The target is a bacterial HD domain-containing protein, or possibly one domain of it. Its binding site spans several helices and loops and mixes charged, polar and hydrophobic side chains.

Target sequence: MYTQHAKLIDAMIEYDKGDARRIQHFIKVHDLAATIAALENADEETTFILETAAILHDIGIHISEAKYGSASGHYQELEGPAEAEKLMQKVGGYNASQIERVMYLIGHHHTYNNIDGIDYQILVEADFLVNLYEDNVSAEAVKNARRQIFRTSAGTRLLDNMF

Starting design, a 79-residue minibinder: MKTLLELLKEHLEEIENIDDKGKTFEFYLEVKFQFGNEDDEVIEEIIDKLNGMSEARFKMSKEQRKEFIKELIELLEKS

Predicted structure:
């Protein structure tokens, strides 16, 4: 793990202080996203952006609940990107293009049509792998998610072995 | 093929009988995948609200989840 990701994880755990379920969720999504990226031979910059986005992807949940009484994808799209930018700037060590791409991924991670790039696809797949387990969904729901969401060879293989 | 109204009514019964919070995410996915491409503002609103309920599922009681679904049924019937 890059030292940069460790600094971000530390900051994100503080950001989600007291919400252990949410913290465990983003740790698992990060590990699975890194795993899929490595098995798909994604380049180093793509993987760095993807891992950063995976750590931060749910950052909009608490502020959306506070402002709107709901953490729907629409409200997370409104609030999450700005929260991610602020935290990344506080931690430091990111360039403008990295921040911009991470903000884009966070603002779209509940949008499954017209997926723009391998980083976006892997983020969605990793998030699904964790959510399908945490919610103990039916075998039929897993089959449906496989068909509708999974496109990478590695992500699909992990899904098939895990469920 | 079930309509969205039929699915919402069935989920209301599912919450009453099974009370499995994991069913909340599964139900959201079912609706999203089946109706997510409808060009209908009410359907889009219902899907987005179900997403929010799914994100909050571990914080919601059985009664809160039932009331949320009843509100969506009313929204759909009013449209």
């Amino acid at each position: 793990m890059y030292t940069q990701h460790a600094k971000l994880i530390d900051a994100m755990i503080e950001y989600d202080k007291g919400d252990a379920r949410r913290i465990q969720h983003f740790i698992k999504v990060h590990d699975l996203a890194a795993t899929i990226a490595a098995l798909e031979n994604a380049d180093e910059e793509t993987t760095f952006i993807l891992e950063t986005a995976a750590i931060l992807h749910d950052i909009g949940i608490h502020i959306s609940e506070a402002k709107y009484g709901s953490a729907s994808g629409h409200y997370q799209e409104l609030e999450g990107p700005a929260e991610a930018e602020k935290l990344m700037q506080k931690v430091g060590g990111y360039n403008a293009s990295q921040i911009e791409r991470v903000m884009y991924l966070i603002g779209h991670h509940h949008t499954y049509n017209n997926i723009d790039g391998i980083d976006y696809q892997i983020l969605v797949e990793a998030d699904f792998l964790v959510n399908l387990y945490e919610d103990n969904v039916s075998a039929e729901a897993v089959k449906n998610a496989r068909r509708q969401i999974f496109r990478t060879s590695a992500g699909t293989r992990l899904l098939d072995n895990m469920f | 093929m079930k309509t969205l109204l039929e699915l919402l009514k069935e989920h209301l019964e599912e919450i009453e009988n099974i009370d499995d919070k994991g069913k909340t995410f599964e139900f959201y996915l079912e609706v999203k995948f089946q109706f997510g491409n409808e060009d209908d503002e009410v359907i889009e609103e219902i899907i987005d609200k179900l997403n929010g309920m799914s994100e909050a599922r571990f914080k919601m009681s059985k009664e809160q989840r039932k009331e949320f679904i009843k509100e969506l049924i009313e929204l759909l019937e009013k449209s």

The binder meets the site with its second and third helices. All structures and effects on binding described here come from computational predictions of the interface, not from measurements. Each mutant is made from, and compared with, the running best, initially the starting design.

Q: Binder Phe25, on helix 2, lies against target Asn131, Asp135 and Val137. What does F25D do?

A: It is strongly disfavored by the calculation, which finds no reliable placement for the binder. Aspartate probably gives up the ring's packing while bringing a negative charge close to target Asp135.

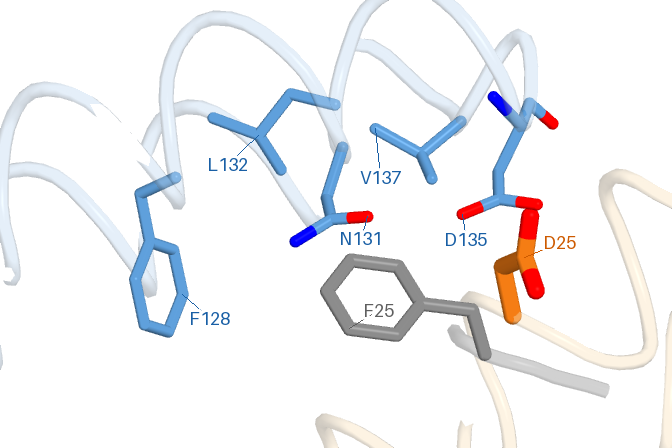
F25D overlaid on the earlier pose near target Asn131, Asp135 and Val137, with the old side chain gray, the new one orange and target residues blue. Here and below, any dashes link polar atoms that lie close in one sampled model; a bond that most other predictions lack is treated as absent in the text.

Q: On helix 3, binder Glu55 forms a salt bridge with target Arg22, touches Ala71 and sits near the like-charged Asp58. What happens when E55D is paired with F25V?

A: The pair is computed to be very unfavorable, and the pose is uncertain. Both side chains shrink and may fall short of their partners, but their effects cannot be separated.

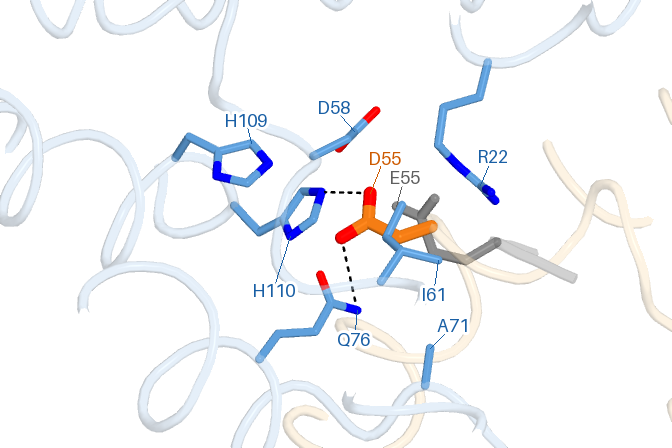
E55D with target Arg22, Asp58 and Ala71.

Q: Binder Asp48 hydrogen-bonds to target Ser72 and the His74 backbone, and its helix 3 neighbor Asn51 bonds to the target's Gly73 backbone. How do D48Y and N51S fare together?

A: The calculation disfavors them and yields no dependable pose. A bulky tyrosine may fit poorly where a small carboxylate accepted hydrogen bonds, though neither mutation is isolated here.

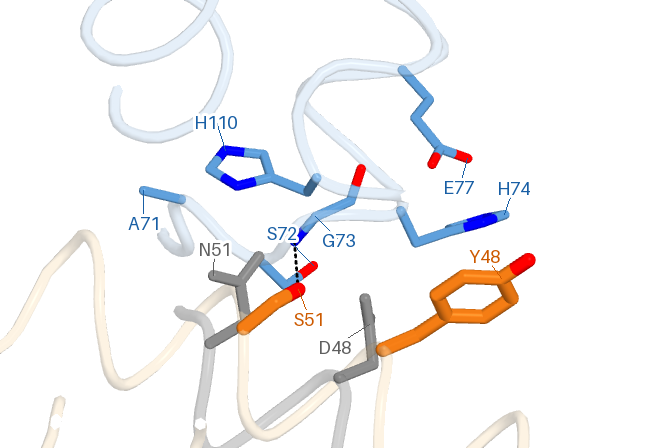
D48Y and N51S beside target Ser72, Gly73 and His74.

Q: Binder Phe33, on helix 2, nestles among target Phe128, Asn144, Ala145, Gln148 and Ile149. What if F33L is combined with D48L, replacing the aspartate beside target Ser72 and His74?

A: This mutant is computed to be unfavorable. The binder shifts, with Leu33 retaining only target Gln148 and Leu48 just grazing target Glu77. Binder Asn51 loses its bond to target Gly73. New contacts, including a hydrogen bond from binder Lys32 to target Tyr112, apparently do not make up for the losses.

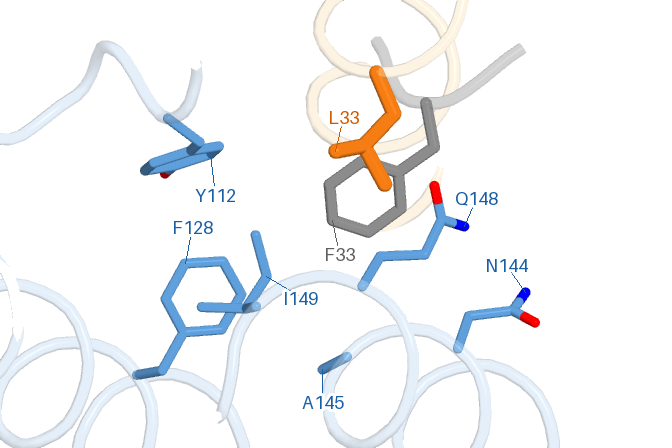
F33L among target Phe128, Gln148 and Ile149.

Q: Binder Glu26, on helix 2, hydrogen-bonds to the side chain and backbone of target Ser138 and touches Ala141. What comes of E26V together with E55R, which reverses the charge facing target Arg22?

A: The combination is heavily disfavored, leaving the binder's position unresolved. Valine's side chain cannot hydrogen-bond, and arginine may repel target Arg22. Either could contribute.

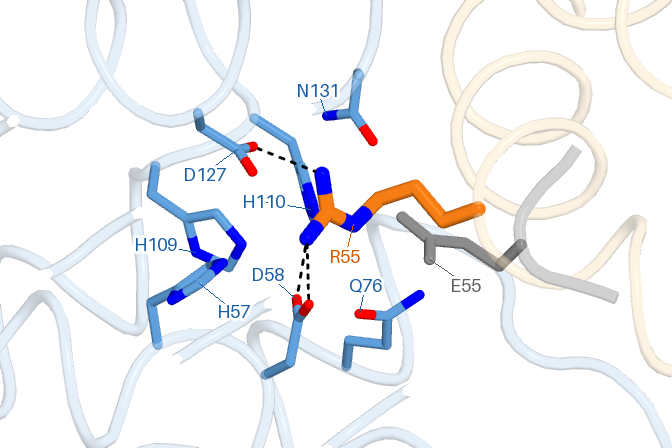
E55R with target Asp58, His110 and Asp127.

Q: F25N replaces the binder's ring beside target Val137, and E55A removes its carboxylate beside target Arg22. What is the result?

A: The calculation disfavors the pair, and no clear pose emerges. Lost packing at position 25 is a plausible cause, but alanine also offers little contact surface at 55.

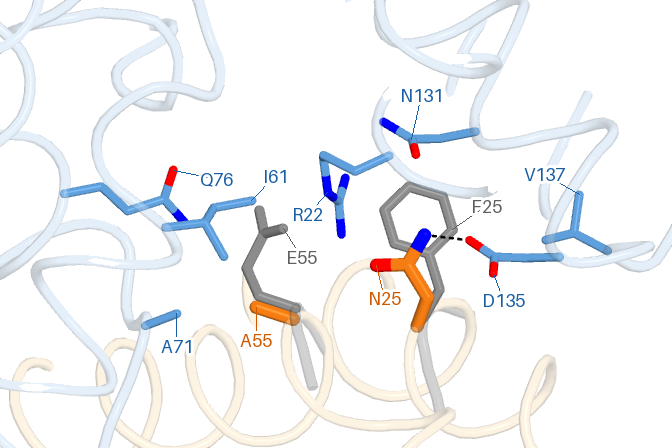
E55A and F25N with target Arg22, Ala71, Asp135 and Val137.

Q: Binder Leu29, on helix 2, rests on target Phe128. What about L29S plus D48A, which removes the carboxylate bonded to target Ser72 and His74?

A: Together they are computed to be highly unfavorable, with no trustworthy pose. The mutant probably weakens a hydrophobic contact on one helix and a polar attachment on the other.

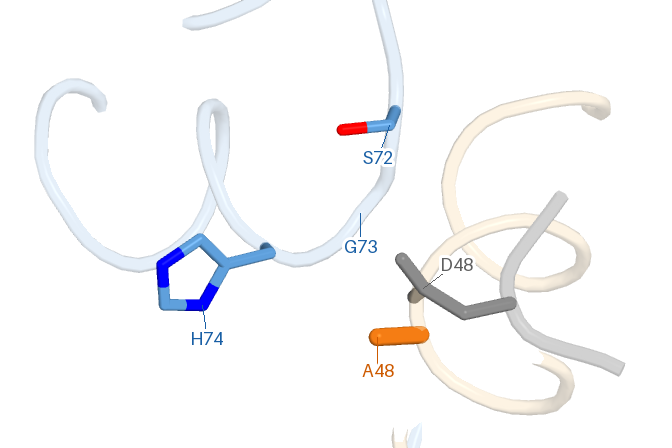
D48A beside target Ser72, Gly73 and His74.

Q: What does E55W do alone, placing a large aromatic group where the binder's glutamate meets target Arg22, Asp58 and Ala71?

A: Tryptophan is disfavored by the calculation, so the starting design remains the running best. There is no reliable pose to interpret, but the fused rings may be too bulky for this spot.

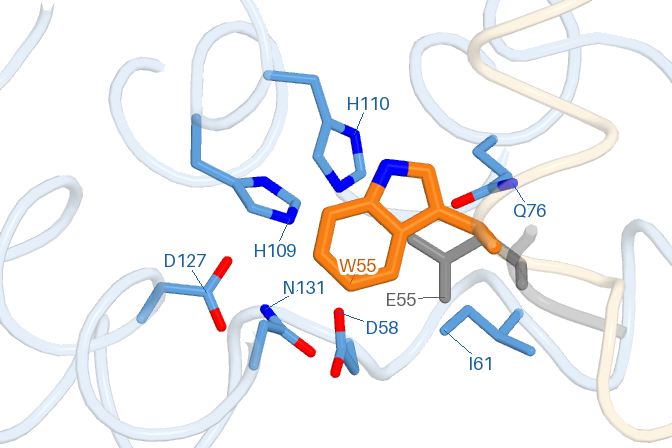
E55W with target Asp58, Ile61, Gln76 and His110.

Q: What does E55Y do alone, replacing that same glutamate near target Arg22, Asp58 and Ala71?

A: Tyrosine is favored by the calculation, and this mutant becomes the running best. Binder Tyr55 packs against target Ile61, Ala71 and His110 and hydrogen-bonds to Gln76 and His110. Elsewhere, binder Glu26 gains packing with target Ser138, while binder Phe58 loses touch with target Arg21. A ring tipped with a hydroxyl seems to suit this partly polar pocket. That fit, plus relief from repulsion by target Asp58, likely outweighs the lost salt bridge.

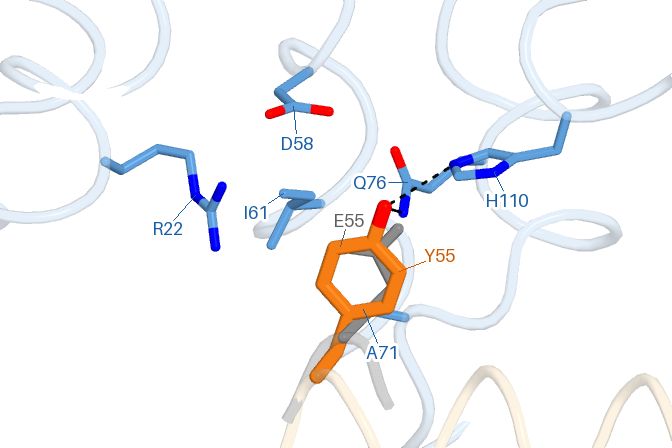
E55Y among target Ile61, Ala71, Gln76 and His110.

Q: F33Y adds a hydroxyl to the binder ring lying among target Phe128, Asn144, Ala145, Gln148 and Ile149. How does it fare?

A: The calculation strongly disfavors it. Binder Tyr33 loses target Phe128 but keeps the other neighbors. The hydroxyl may be costly to bury without a bonding partner, although the modest change in contacts does not fully explain so large an effect.

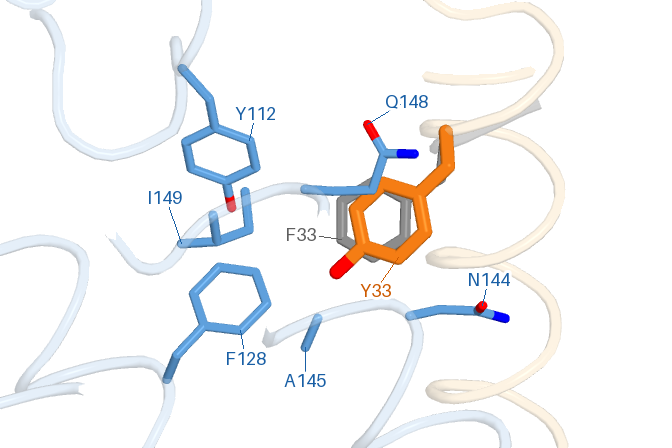
F33Y among target Phe128, Ala145 and Ile149.

Q: Binder Lys59, on helix 3, makes a salt bridge with target Glu65. What follows from K59I?

A: It is computed to be very unfavorable, and the binder has no well-defined placement. Losing the charge may matter, as may putting a branched hydrophobic side chain in a polar setting.

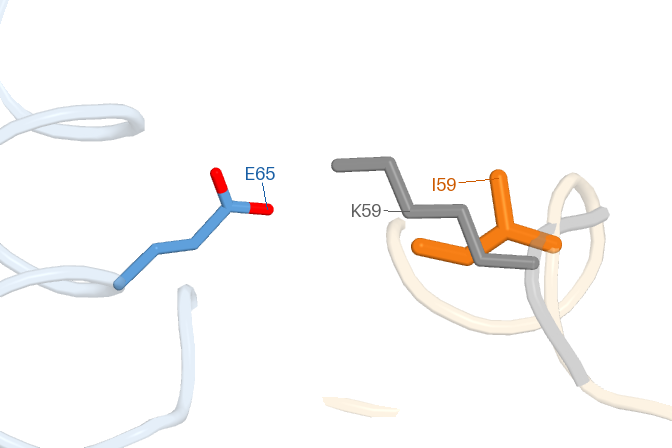
K59I overlaid on the earlier pose, with target Glu65.

Q: Binder His11, on helix 1, has no steady contact with the target, while Phe25 meets target Asn131, Asp135 and Val137. What do H11Y and F25Y do together?

A: The pair is computed to be favorable, and both mutations join E55Y in the running best. Binder Tyr25 keeps the same neighbors, Tyr11 still makes no lasting contact, and Phe58 regains target Arg21. Retaining a ring at 25 probably preserves the packing, but the contacts do not reveal which mutation brings the gain.

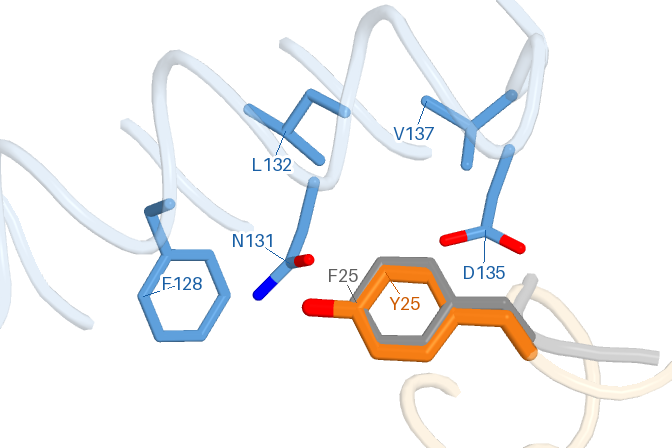
F25Y against target Asn131, Asp135 and Val137.

Q: Binder Glu26 now lies along target Val137, Ser138 and Ala141, still hydrogen-bonded to Ser138. What is the effect of E26R?

A: The charge reversal is strongly disfavored and gives no dependable pose. Arginine's side chain donates hydrogen bonds, so it probably cannot replace a carboxylate that accepts them from this target loop.

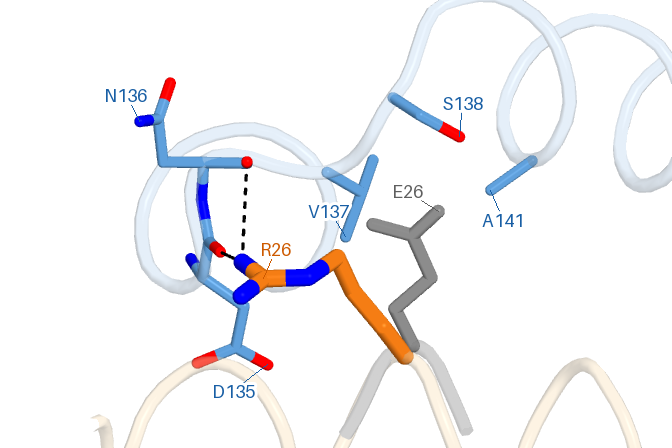
E26R near target Val137, Ser138 and Ala141.

Q: Binder Gly22, on helix 2, only brushes target Asp135, and binder Asn51 bonds to the target's Gly73 backbone. What happens with G22H and N51S?

A: The computed result is about the same, so neither is carried forward. Binder His22 hydrogen-bonds to target Asp135 and the Glu134 backbone, Ser51 keeps the bond to target Gly73, and Tyr55 adds packing against target Gln76. The new hydrogen bonds may do little more than replace bonds to water.

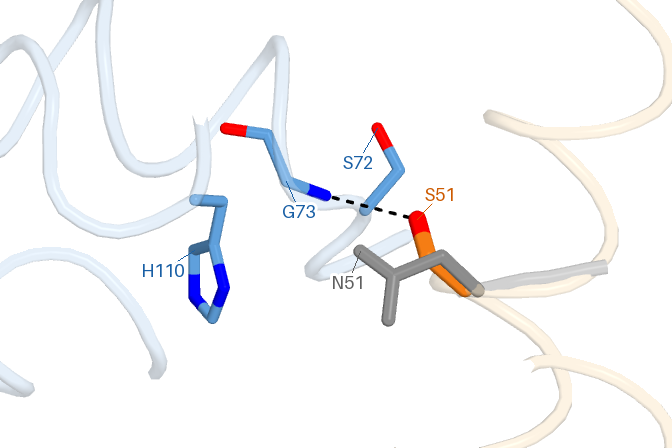
N51S with target Ser72, Gly73 and His110.

Q: Binder Gly52 skims target Ser70 and Ser72, while binder Tyr55 sits among target Ile61, Ala71, Gln76 and His110. How do G52S and Y55P fare?

A: They are heavily disfavored by the calculation, with the pose left uncertain. Proline removes the ring and hydroxyl and probably distorts helix 3. Serine could also crowd the target loop.

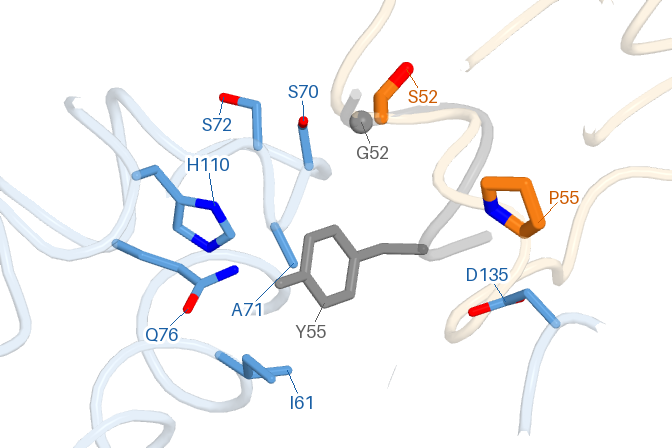
Y55P and G52S overlaid on the earlier pose near target Ile61, Ser70, Ser72 and His110.

Q: Neither binder Glu30, on helix 2, nor Ala56, on helix 3, consistently touches the target. What do E30K and A56Q change?

A: The pair is computed to be roughly neutral and is not kept. Binder Lys30 makes no steady contact, while Gln56 bonds to the target's Gly69 backbone. The salt bridge from binder Lys59 to target Glu65 disappears. Gain and loss may cancel, or that bridge may matter less than K59I suggests.

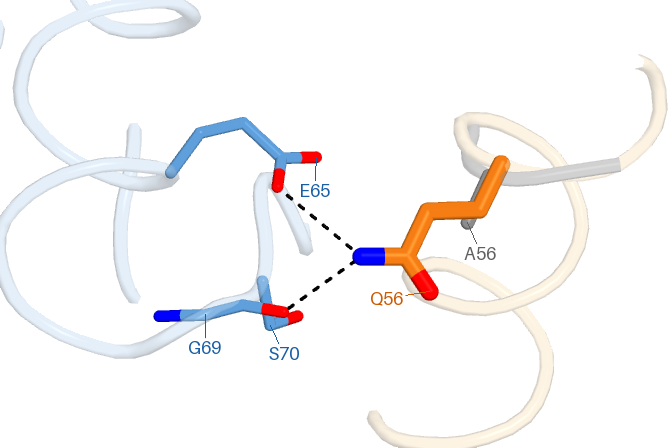
A56Q near target Glu65, Gly69 and Ser70.

The overall best design carries H11Y, F25Y and E55Y. The calculation strongly favors it over the starting design and predicts its interface with confidence.

Final sequence: MKTLLELLKEYLEEIENIDDKGKTYEFYLEVKFQFGNEDDEVIEEIIDKLNGMSYARFKMSKEQRKEFIKELIELLEKS

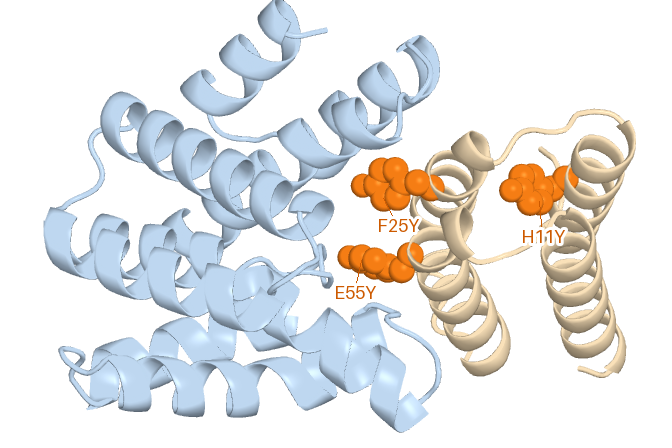
The whole final complex, with the target pale blue, the binder pale orange and side chains that differ from the start as orange spheres.

On binder helix 2, the predictions favor an aromatic ring at 25 against target Asn131, Asp135 and Val137, glutamate at 26 to bond with target Ser138, and phenylalanine at 33 beside target Phe128 and Ile149. Binder Leu29 shares that hydrophobic patch, though it is never changed alone.

On helix 3, they favor tyrosine at 55, which both packs and hydrogen-bonds in the pocket around target His110, and lysine over isoleucine at 59. Binder Asp48 appears worth keeping for its bonds to target Ser72 and His74, on evidence from paired mutations only. Either asparagine or serine at 51 can reach the target's Gly73 backbone.

Extra hydrogen bonds from binder positions 22 and 56 bring no net predicted gain in the pairs tried. The predictions argue against small side chains at 25, arginine at 26, tyrosine at 33, and tryptophan or, probably, proline at 55.